Client: What surface of the target does the binder cover?

Consultant: An exposed strand, a neighbouring helix and nearby loops on an acyl-CoA thioester hydrolase from Candidatus Kentron sp. SD. The structures and binding outcomes we discuss are computed, not measured.

Client: The target sequence is: MNTQNPMELNPLSKEESRRLKNYKFEIRVRYSETDMSGNPHHSKYFVWLEESRHALLRKLGLSYRVMEEDGVFFPTVEANCRLLSPVKMDDIIEIQPKIQSANRRFVKIGYVISTREEEPQKVAEAETMHVSVNAEGKATSLPPGYLDLLKKLQQIQKTRTNARVPTFG

The starting binder, an 83-residue miniprotein, is: MEEIVEKMLRDKGYSASVRKTPDGYVINAFRYDEDGKLRRVFKVIVDKKESRSTIRINPAYFFADAELLLELAMEVVELLESQ

A model of the two together, with the target as the first chain:
């Protein structure tokens, strides 16, 4: 965003919106991330969530570095993860972070973790919650521009083909 | 397991309450704040029946430490899930 490019690189431009709609962060499970049974350490799932969140926000131009330069800090205040199916060393998984809600005080992000296969299988689901604070740790409002970008991303991520609901009632 | 979690947290300067539940554990971690008052800094909930782990960081007193507290809470999750 900081180059002298005559075309402004907005992560929410039409092309960028197409890329972000189904953005997935890919991780290959490393040997060092698994226990002796070949299962990932449970704490590693939370690290993977963080990596996917940072990658998503970076694409929006809202990296933690950029936000902190603007005096906006974004600590995690809640995280949960539910494991649904095992994965093993050397598996490729994909994490799709999605904005579930955003307002001036907090952002809630959901995550679906799936195998990278022809028919992906969901292996975990998770949520994190983050609050906006200043450098002294006091709650502060997200700047309106940040909130606008997050809400636009949320709308882009909600687009789907609606199935017709049966009228039996 | 209670003693193991309590020792790990104590070695890092935190006290803990550990409650075993039918399906897992609830851990609260505590630290003295700058005013000398004991404050809960995070809670970890492990539900082994649902295969769910939850971390809650107390934002009121420890935002400057929030990432460190999150990392510590993740270590607690790892310890409890390795059973």
């Amino acid at each position: 965003m900081n180059t002298q490019n005559p075309m402004e690189l907005n992560p929410l431009s039409k092309e960028e919106s197409r890329r972000l709609k189904n953005y997935k962060f890919e991780i290959r499970v490393r040997y060092s991330e698994t226990d002796m049974s070949g299962n990932p350490h449970h704490s590693k799932y939370f690290v993977w969530l963080e990596e996917s969140r940072h990658a998503l926000l970076r694409k929006l131009g809202l990296s933690y570095r950029v936000m902190e330069e603007d005096g906006v800090f974004f600590p995690t205040v809640e995280a949960n993860c539910r494991l649904l199916s095992p994965v093993k060393m050397d598996d490729i998984i994909e994490i799709q972070p999605k904005i579930q809600s955003a307002n001036r005080r907090f952002v809630k992000i959901g995550y679906v973790i799936s195998t990278r296969e022809e028919e992906p299988q969901k292996v975990a689901e998770a949520e994190t919650m983050h609050v906006s604070v200043n450098a002294e740790g006091k709650a502060t409002s997200l700047p309106p521009g940040y909130l606008d970008l997050l809400k636009k991303l949320q709308q882009i991520q909600k687009t789907r083909t609606n199935a017709r609901v049966p009228t039996f009632g | 397991m209670e003693e193991i979690v309590e020792k790990m947290l104590r070695d890092k300067g935190y006290s803990a309450s550990v409650r075993k539940t039918p399906d897992g554990y609830v851990i609260n971690a505590f630290r003295y704040d700058e005013d000398g008052k004991l404050r809960r800094v995070f809670k970890v909930i492990v539900d082994k029946k649902e295969s769910r782990s939850t971390i809650r960081i107390n934002p009121a007193y420890f935002f400057a430490d929030a990432e460190l507290l999150l990392e510590l809470a993740m270590e607690v999750v790892e310890l409890l899930e390795s059973q």

The first candidate is Leu70His/Glu78Thr, in the binder's second helix. Leu70 rests on target Thr76, while Glu78 hydrogen-bonds to target His41, His42 and Ser43. Is it expected to strengthen binding?

Consultant: No, predicted binding gets weaker. His70 only grazes target Phe46, and Thr78 bonds just to target Ser43. Losing the nonpolar contact, the polar reach or both could be responsible.

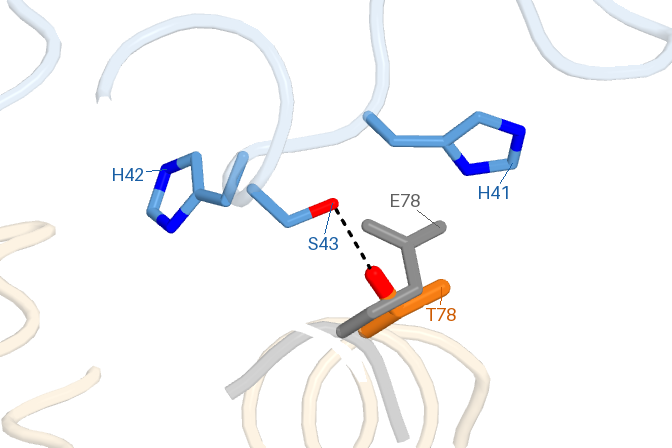
Glu78Thr near target His41, His42 and Ser43, with the old side chain gray, the new one orange and target residues blue. The close-ups each come from a single predicted structure, whose polar contacts are dashed; only those that persist from model to model count as bonds in the text.

Client: Characterise the outcome of Ile55Ala/Ala66Ile. Ile55, on the binder's pairing strand, lies against target Phe46; helical Ala66 just brushes target Pro75.

Consultant: Impaired binding is predicted. Ile66 reaches target Pro75, but Ala55 leaves target Phe46, keeping only its backbone bond to target Ala79. A methyl group is probably too small to cover that ring.

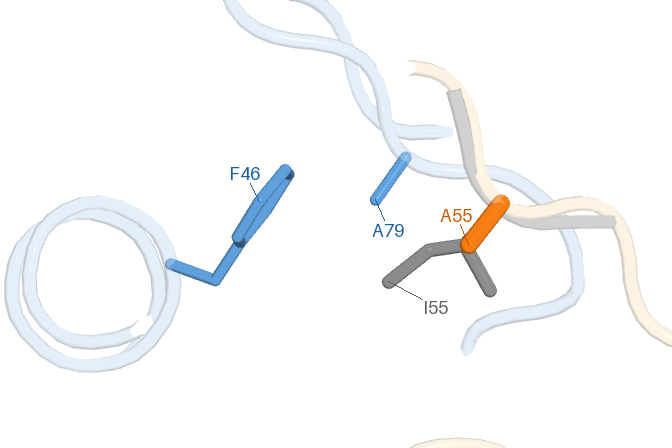
Ile55Ala beside target Phe46 and Ala79.

Client: In Ile57Leu/Phe63Leu, strand residue Ile57 pairs with target Val77, and loop residue Phe63 touches target Pro75, Val131, Val133 and Gly137. Would you anticipate weaker binding?

Consultant: No, the prediction is better binding. Leu57 keeps the pairing and meets target Thr76, while Leu63 sits among target Phe73, Pro75, Val133 and Ala135. Leucine's shape may suit these nonpolar surfaces better. Both changes carry forward into the best design so far.

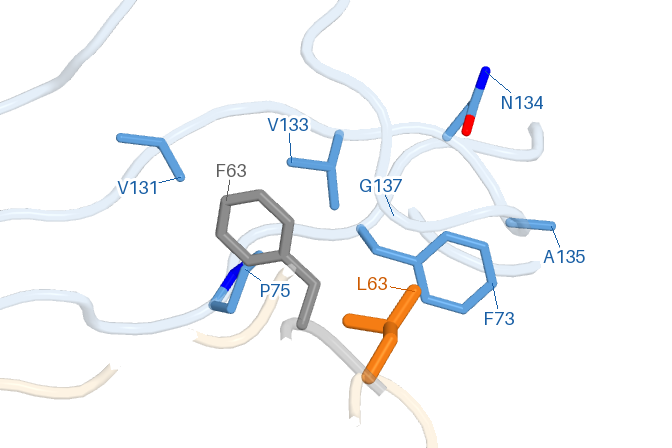
Phe63Leu among target Phe73, Pro75, Val131 and Val133.

Client: Can I order Glu50Met/Arg52Val/Leu57Tyr without worrying about losing binding? Binder Glu50, in the loop before the strand, salt-bridges target Arg82. Arg52 lies against that arginine and bonds to target Asn80; Leu57 touches target Thr76.

Consultant: No, predicted binding drops sharply. Tyr57 adds a bond to the backbone of target Thr76, but the salt bridge and the target Asn80 bond disappear, and binder Ser51 stops packing on target Leu83. Stripping polar partners from this end may contribute.

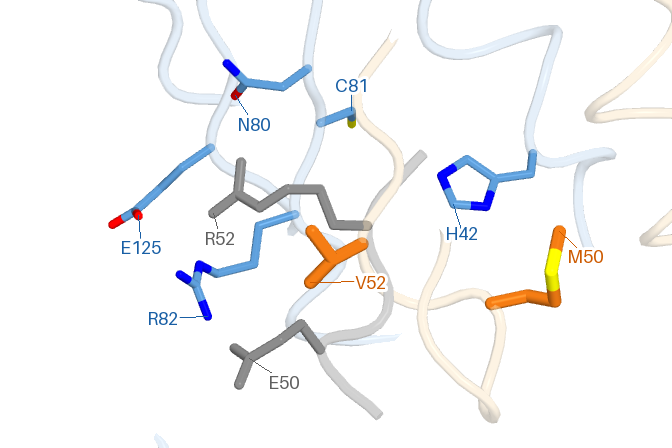
Arg52Val and Glu50Met near target His42, Asn80 and Arg82.

Client: Glu50Trp/Ser51Met/Ile55Val changes the binder's partners for target Arg82, Leu83 and Phe46, respectively. Is the predicted effect on affinity positive, negative or null?

Consultant: Negative, as modelled. Trp50 lies on target Arg82 without a salt bridge, Met51 keeps serine's contacts, and Val55 falls short of target Phe46. The missing charge and shorter strand side chain are both plausible causes.

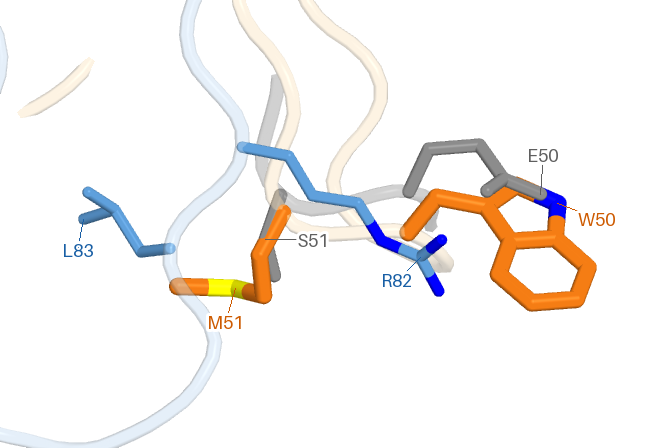
Ser51Met and Glu50Trp beside target Arg82 and Leu83.

Client: Is Arg56Val/Leu57Arg/Pro59Ile predicted to bind more tightly or more loosely? Arg56 salt-bridges target Glu78, Leu57 touches target Thr76, and loop residue Pro59 rests on target Pro75 and Val77.

Consultant: Much more loosely, by prediction. No reliable bound arrangement emerges, so contacts cannot explain it. Putting a charge beside nonpolar surface while removing a loop-stiffening proline might be disruptive.

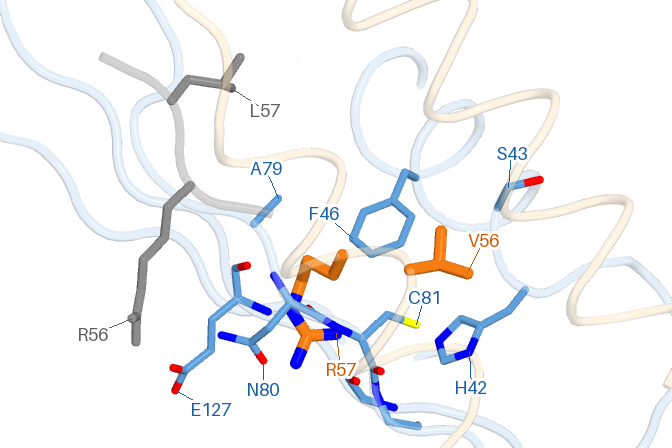
Arg56Val and Leu57Arg, overlaid on the earlier design's pose, with target Phe46, Ala79 and Asn80 among the residues drawn.

Client: Does Leu57Ser/Met74Lys strengthen predicted binding? Leu57 lies on target Thr76, and helical Met74 covers target Phe46 and Val47.

Consultant: No, computed binding gets far weaker. Ser57 bonds to the backbone of target Thr76 and Lys74 salt-bridges target Glu50, but packing on target Thr76 and Val47 goes. The new polar bonds apparently cannot compensate.

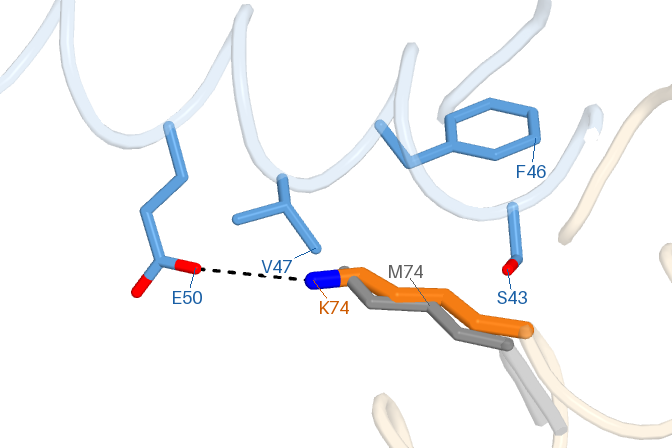
Met74Lys near target Phe46, Val47 and Glu50.

Client: How would you characterise Ser53Ala/Leu57Pro? On the strand, Ser53 bonds to target His42 and touches target Phe46, while Leu57 pairs with target Val77.

Consultant: Predicted binding is essentially unchanged, so neither change is kept. Ala53 still touches both rings, suggesting the hydroxyl is dispensable. Proline lacks the amide hydrogen for pairing, but its packing on target Thr76 and Val77 may make up for that.

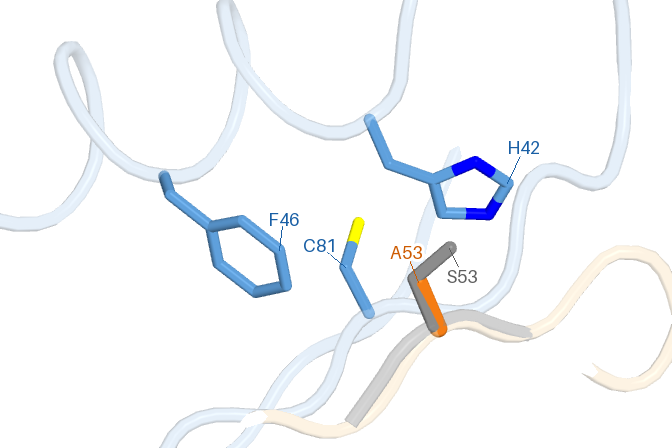
Ser53Ala beside target His42, Phe46 and Cys81.

Client: Consider Thr54Ser/Leu63Met/Glu81Asp. Thr54 touches target Glu78 and Asn80, Leu63 fills the patch around target Pro75, and helical Glu81 bonds to the backbone of target His42. Should I anticipate weaker binding?

Consultant: Yes, weaker binding is predicted. Ser54 hardly reaches the target, Asp81 loses the hydrogen bond, and Met63 trades target Phe73 and Ala135 for Val77 and Gly137. Shortening two side chains may loosen the fit.

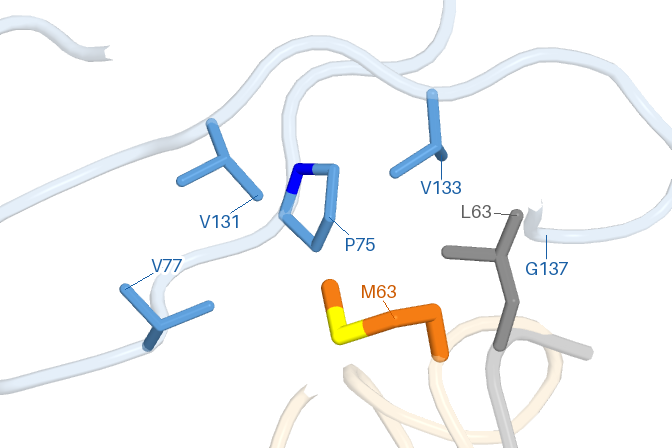
Leu63Met near target Pro75, Val77 and Val133, with the old binder overlaid on the new pose.

Client: Is Ser51Ala/Met74Ser/Glu78Asp safe to order? Ser51 contacts target Leu83, Met74 covers target Phe46 and Val47, and binder Glu78 now rests on target His41.

Consultant: Yes, binding is expected to hold steady, though the changes are not adopted. Ala51 keeps its backbone pairing and Ser74 shifts to target Ser43. Asp78 bonds to target His42 and Ser43, perhaps offsetting the lost packing, since carboxylates suit the start of a helix.

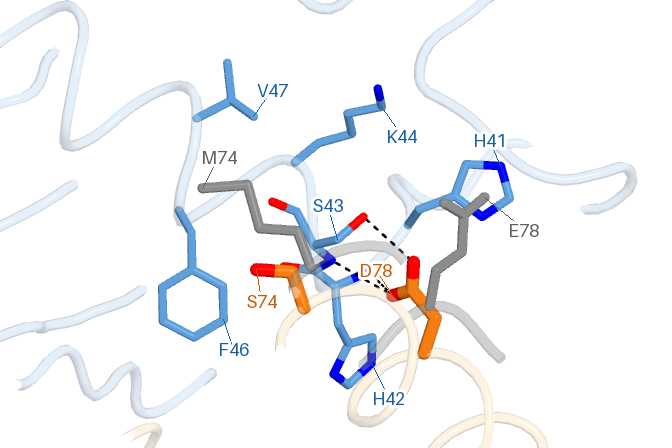
Glu78Asp and Met74Ser near target His42, Ser43, Phe46 and Val47.

Client: Is Leu63Trp/Met74Gln positive, negative or null? Leu63 touches target Phe73, Pro75, Val133 and Ala135; Met74 touches target Phe46 and Val47.

Consultant: The predicted effect is negative. Trp63 leaves target Pro75 and Val133 for the Ala135 to Gly137 stretch, and Gln74 loses target Val47. Tryptophan may be too bulky for leucine's seat.

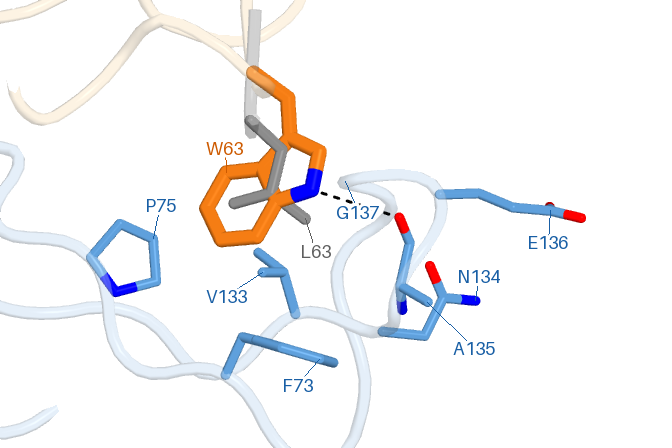
Leu63Trp near target Phe73, Pro75, Ala135 and Gly137.

Client: Is Arg52Asp/Ile55Trp expected to bind more tightly or more loosely? Arg52 contacts target Asn80 and Arg82, and Ile55 sits against target Phe46.

Consultant: Far more loosely in the prediction, with no trustworthy placement to inspect. Aspartate ought to complement target Arg82, so crowding by tryptophan is one guess, but the changes cannot be separated.

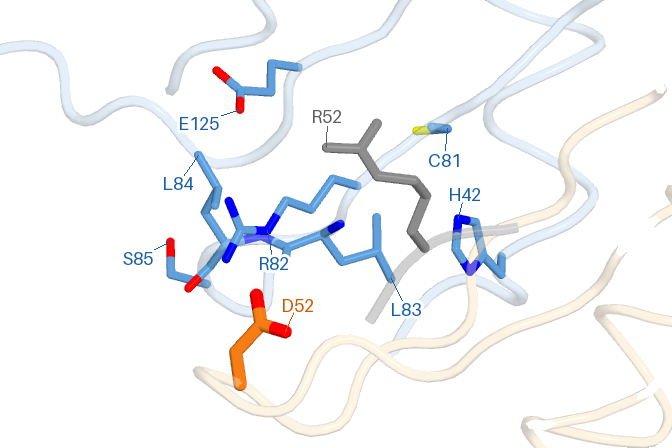
Arg52Asp, overlaid on the earlier design's pose, near target Cys81, Arg82 and Leu83.

Client: Is Leu63Phe/Met74Lys predicted to strengthen binding? Again, Leu63 occupies the target Pro75 patch and Met74 covers target Phe46 and Val47.

Consultant: No, modelled binding weakens. Phe63 loses target Phe73 and Ala135. Lys74 salt-bridges target Glu50 but leaves target Val47, and binder Glu71 now lies near that same target glutamate. Poorer packing and like-charge repulsion could both contribute.

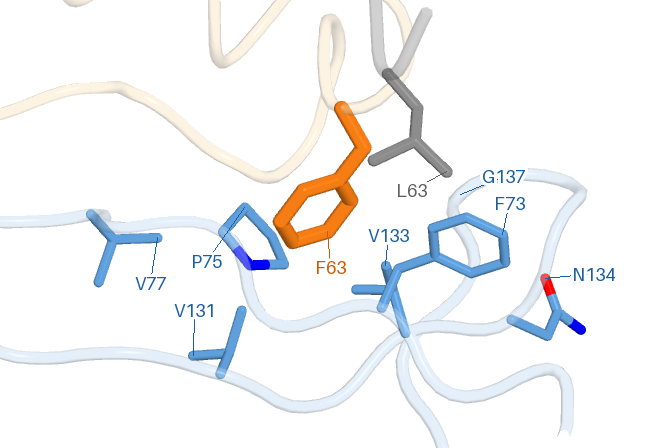
Leu63Phe among target Phe73, Pro75, Val133 and Gly137.

Client: Characterise Glu50Met/Arg52Glu/Glu78Arg. Binder Glu50 salt-bridges target Arg82, Arg52 sits near that positive charge, and binder Glu78 touches target His41.

Consultant: Impaired binding, computationally. Glu52 bonds to target Asn80 but forms no replacement salt bridge, Met50 only skims target Arg82, and Arg78 still touches target His41. Every candidate lacking binder Glu50 has fared worse, suggesting its charge matters, although it never changes alone.

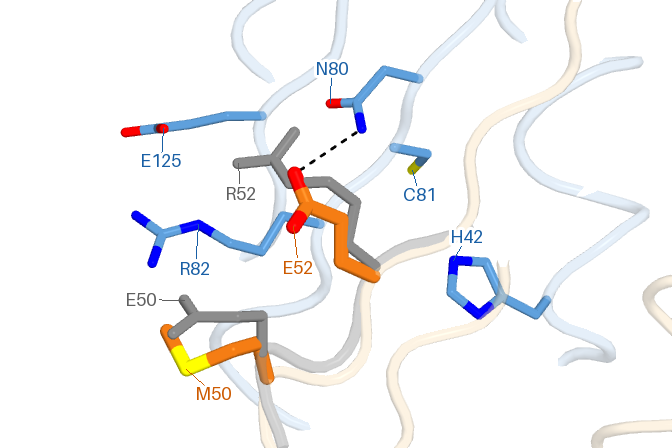
Arg52Glu and Glu50Met near target Asn80 and Arg82.

Client: Would you anticipate weaker binding from Leu70Tyr/Glu71Arg? On the helix, Leu70 now scarcely reaches target Thr76, and Glu71 has no consistent contact.

Consultant: No, better binding is predicted, and this becomes the best design so far. Tyr70 spans target Thr76 and Ala79, and Leu63 gains target Val131 and Ala139, although Arg56 loses its salt bridge. The larger ring probably fills a gap. Arg71 has no steady partner here, but its charge may suit target Glu50.

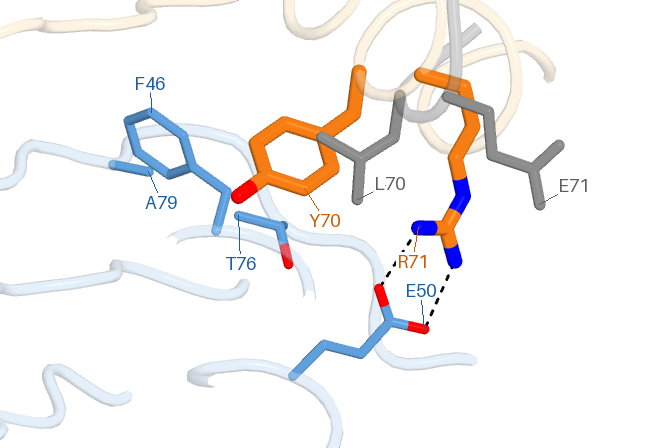
Leu70Tyr and Glu71Arg near target Glu50, Thr76 and Ala79.

Client: Can I order Ser51Asn/Arg52Thr/Ser53Ala without losing binding? Ser51 pairs with target Leu83, Arg52 bonds to target Asn80 beside target Arg82, and Ser53 bonds to target His42.

Consultant: Yes, binding is predicted to improve, and all three changes are kept. Asn51 adds bonds to target His42 and the backbone of target Leu83. Thr52 rests on target Arg82 without the like charge, and Ala53 fits against target His42 and Phe46. Extra hydrogen bonding and relieved repulsion may both help.

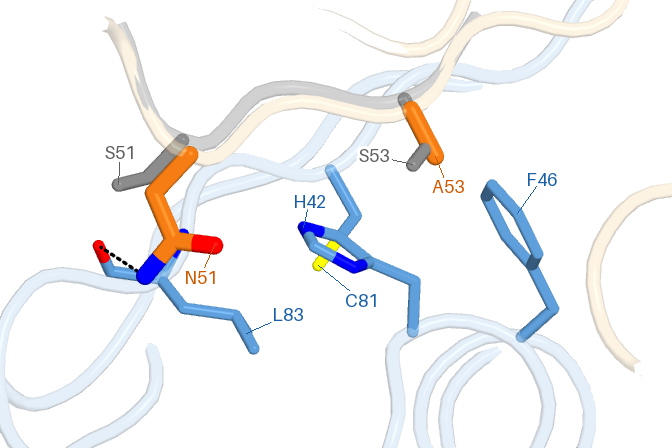
Ser53Ala and Ser51Asn beside target His42, Phe46, Cys81 and Leu83.

Client: Which design is best overall?

Consultant: That one, with Ser51Asn/Arg52Thr/Ser53Ala/Ile57Leu/Phe63Leu/Leu70Tyr/Glu71Arg. It is predicted to bind far better than the start, and its confidently modelled interface includes a salt bridge from Arg71 to target Glu50. Its sequence is: MEEIVEKMLRDKGYSASVRKTPDGYVINAFRYDEDGKLRRVFKVIVDKKENTATIRLNPAYFLADAELLYRLAMEVVELLESQ

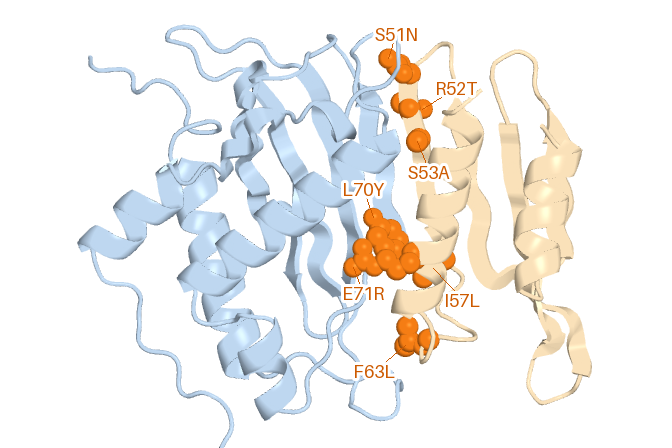
The final complex, with the target pale blue, the binder pale orange and changed side chains as orange spheres.

Client: What does this target want from a binder?

Consultant: The predictions favor a strand whose positions 51, 53, 55 and 57 pair with target Leu83, Cys81, Ala79 and Val77. They favor asparagine at 51, a small residue at 53, isoleucine at 55 against target Phe46, and a compact nonpolar residue at 57. Beside target Arg82, they prefer glutamate at binder 50 and neutral threonine at 52.

Beyond the strand, they favor leucine at 63 near target Val133, tyrosine at 70 over target Thr76 and Ala79, and arginine at 71 facing target Glu50. Met74 covers target Phe46, while acids at binder 78 and 81 suit target His41 to Ser43.

They disfavor shrinking or greatly enlarging 55, polar residues or tyrosine at 57, aromatics at 63, lysine at 74 and removing the charge at binder 50. Every candidate combines changes, so each single-position preference remains an inference.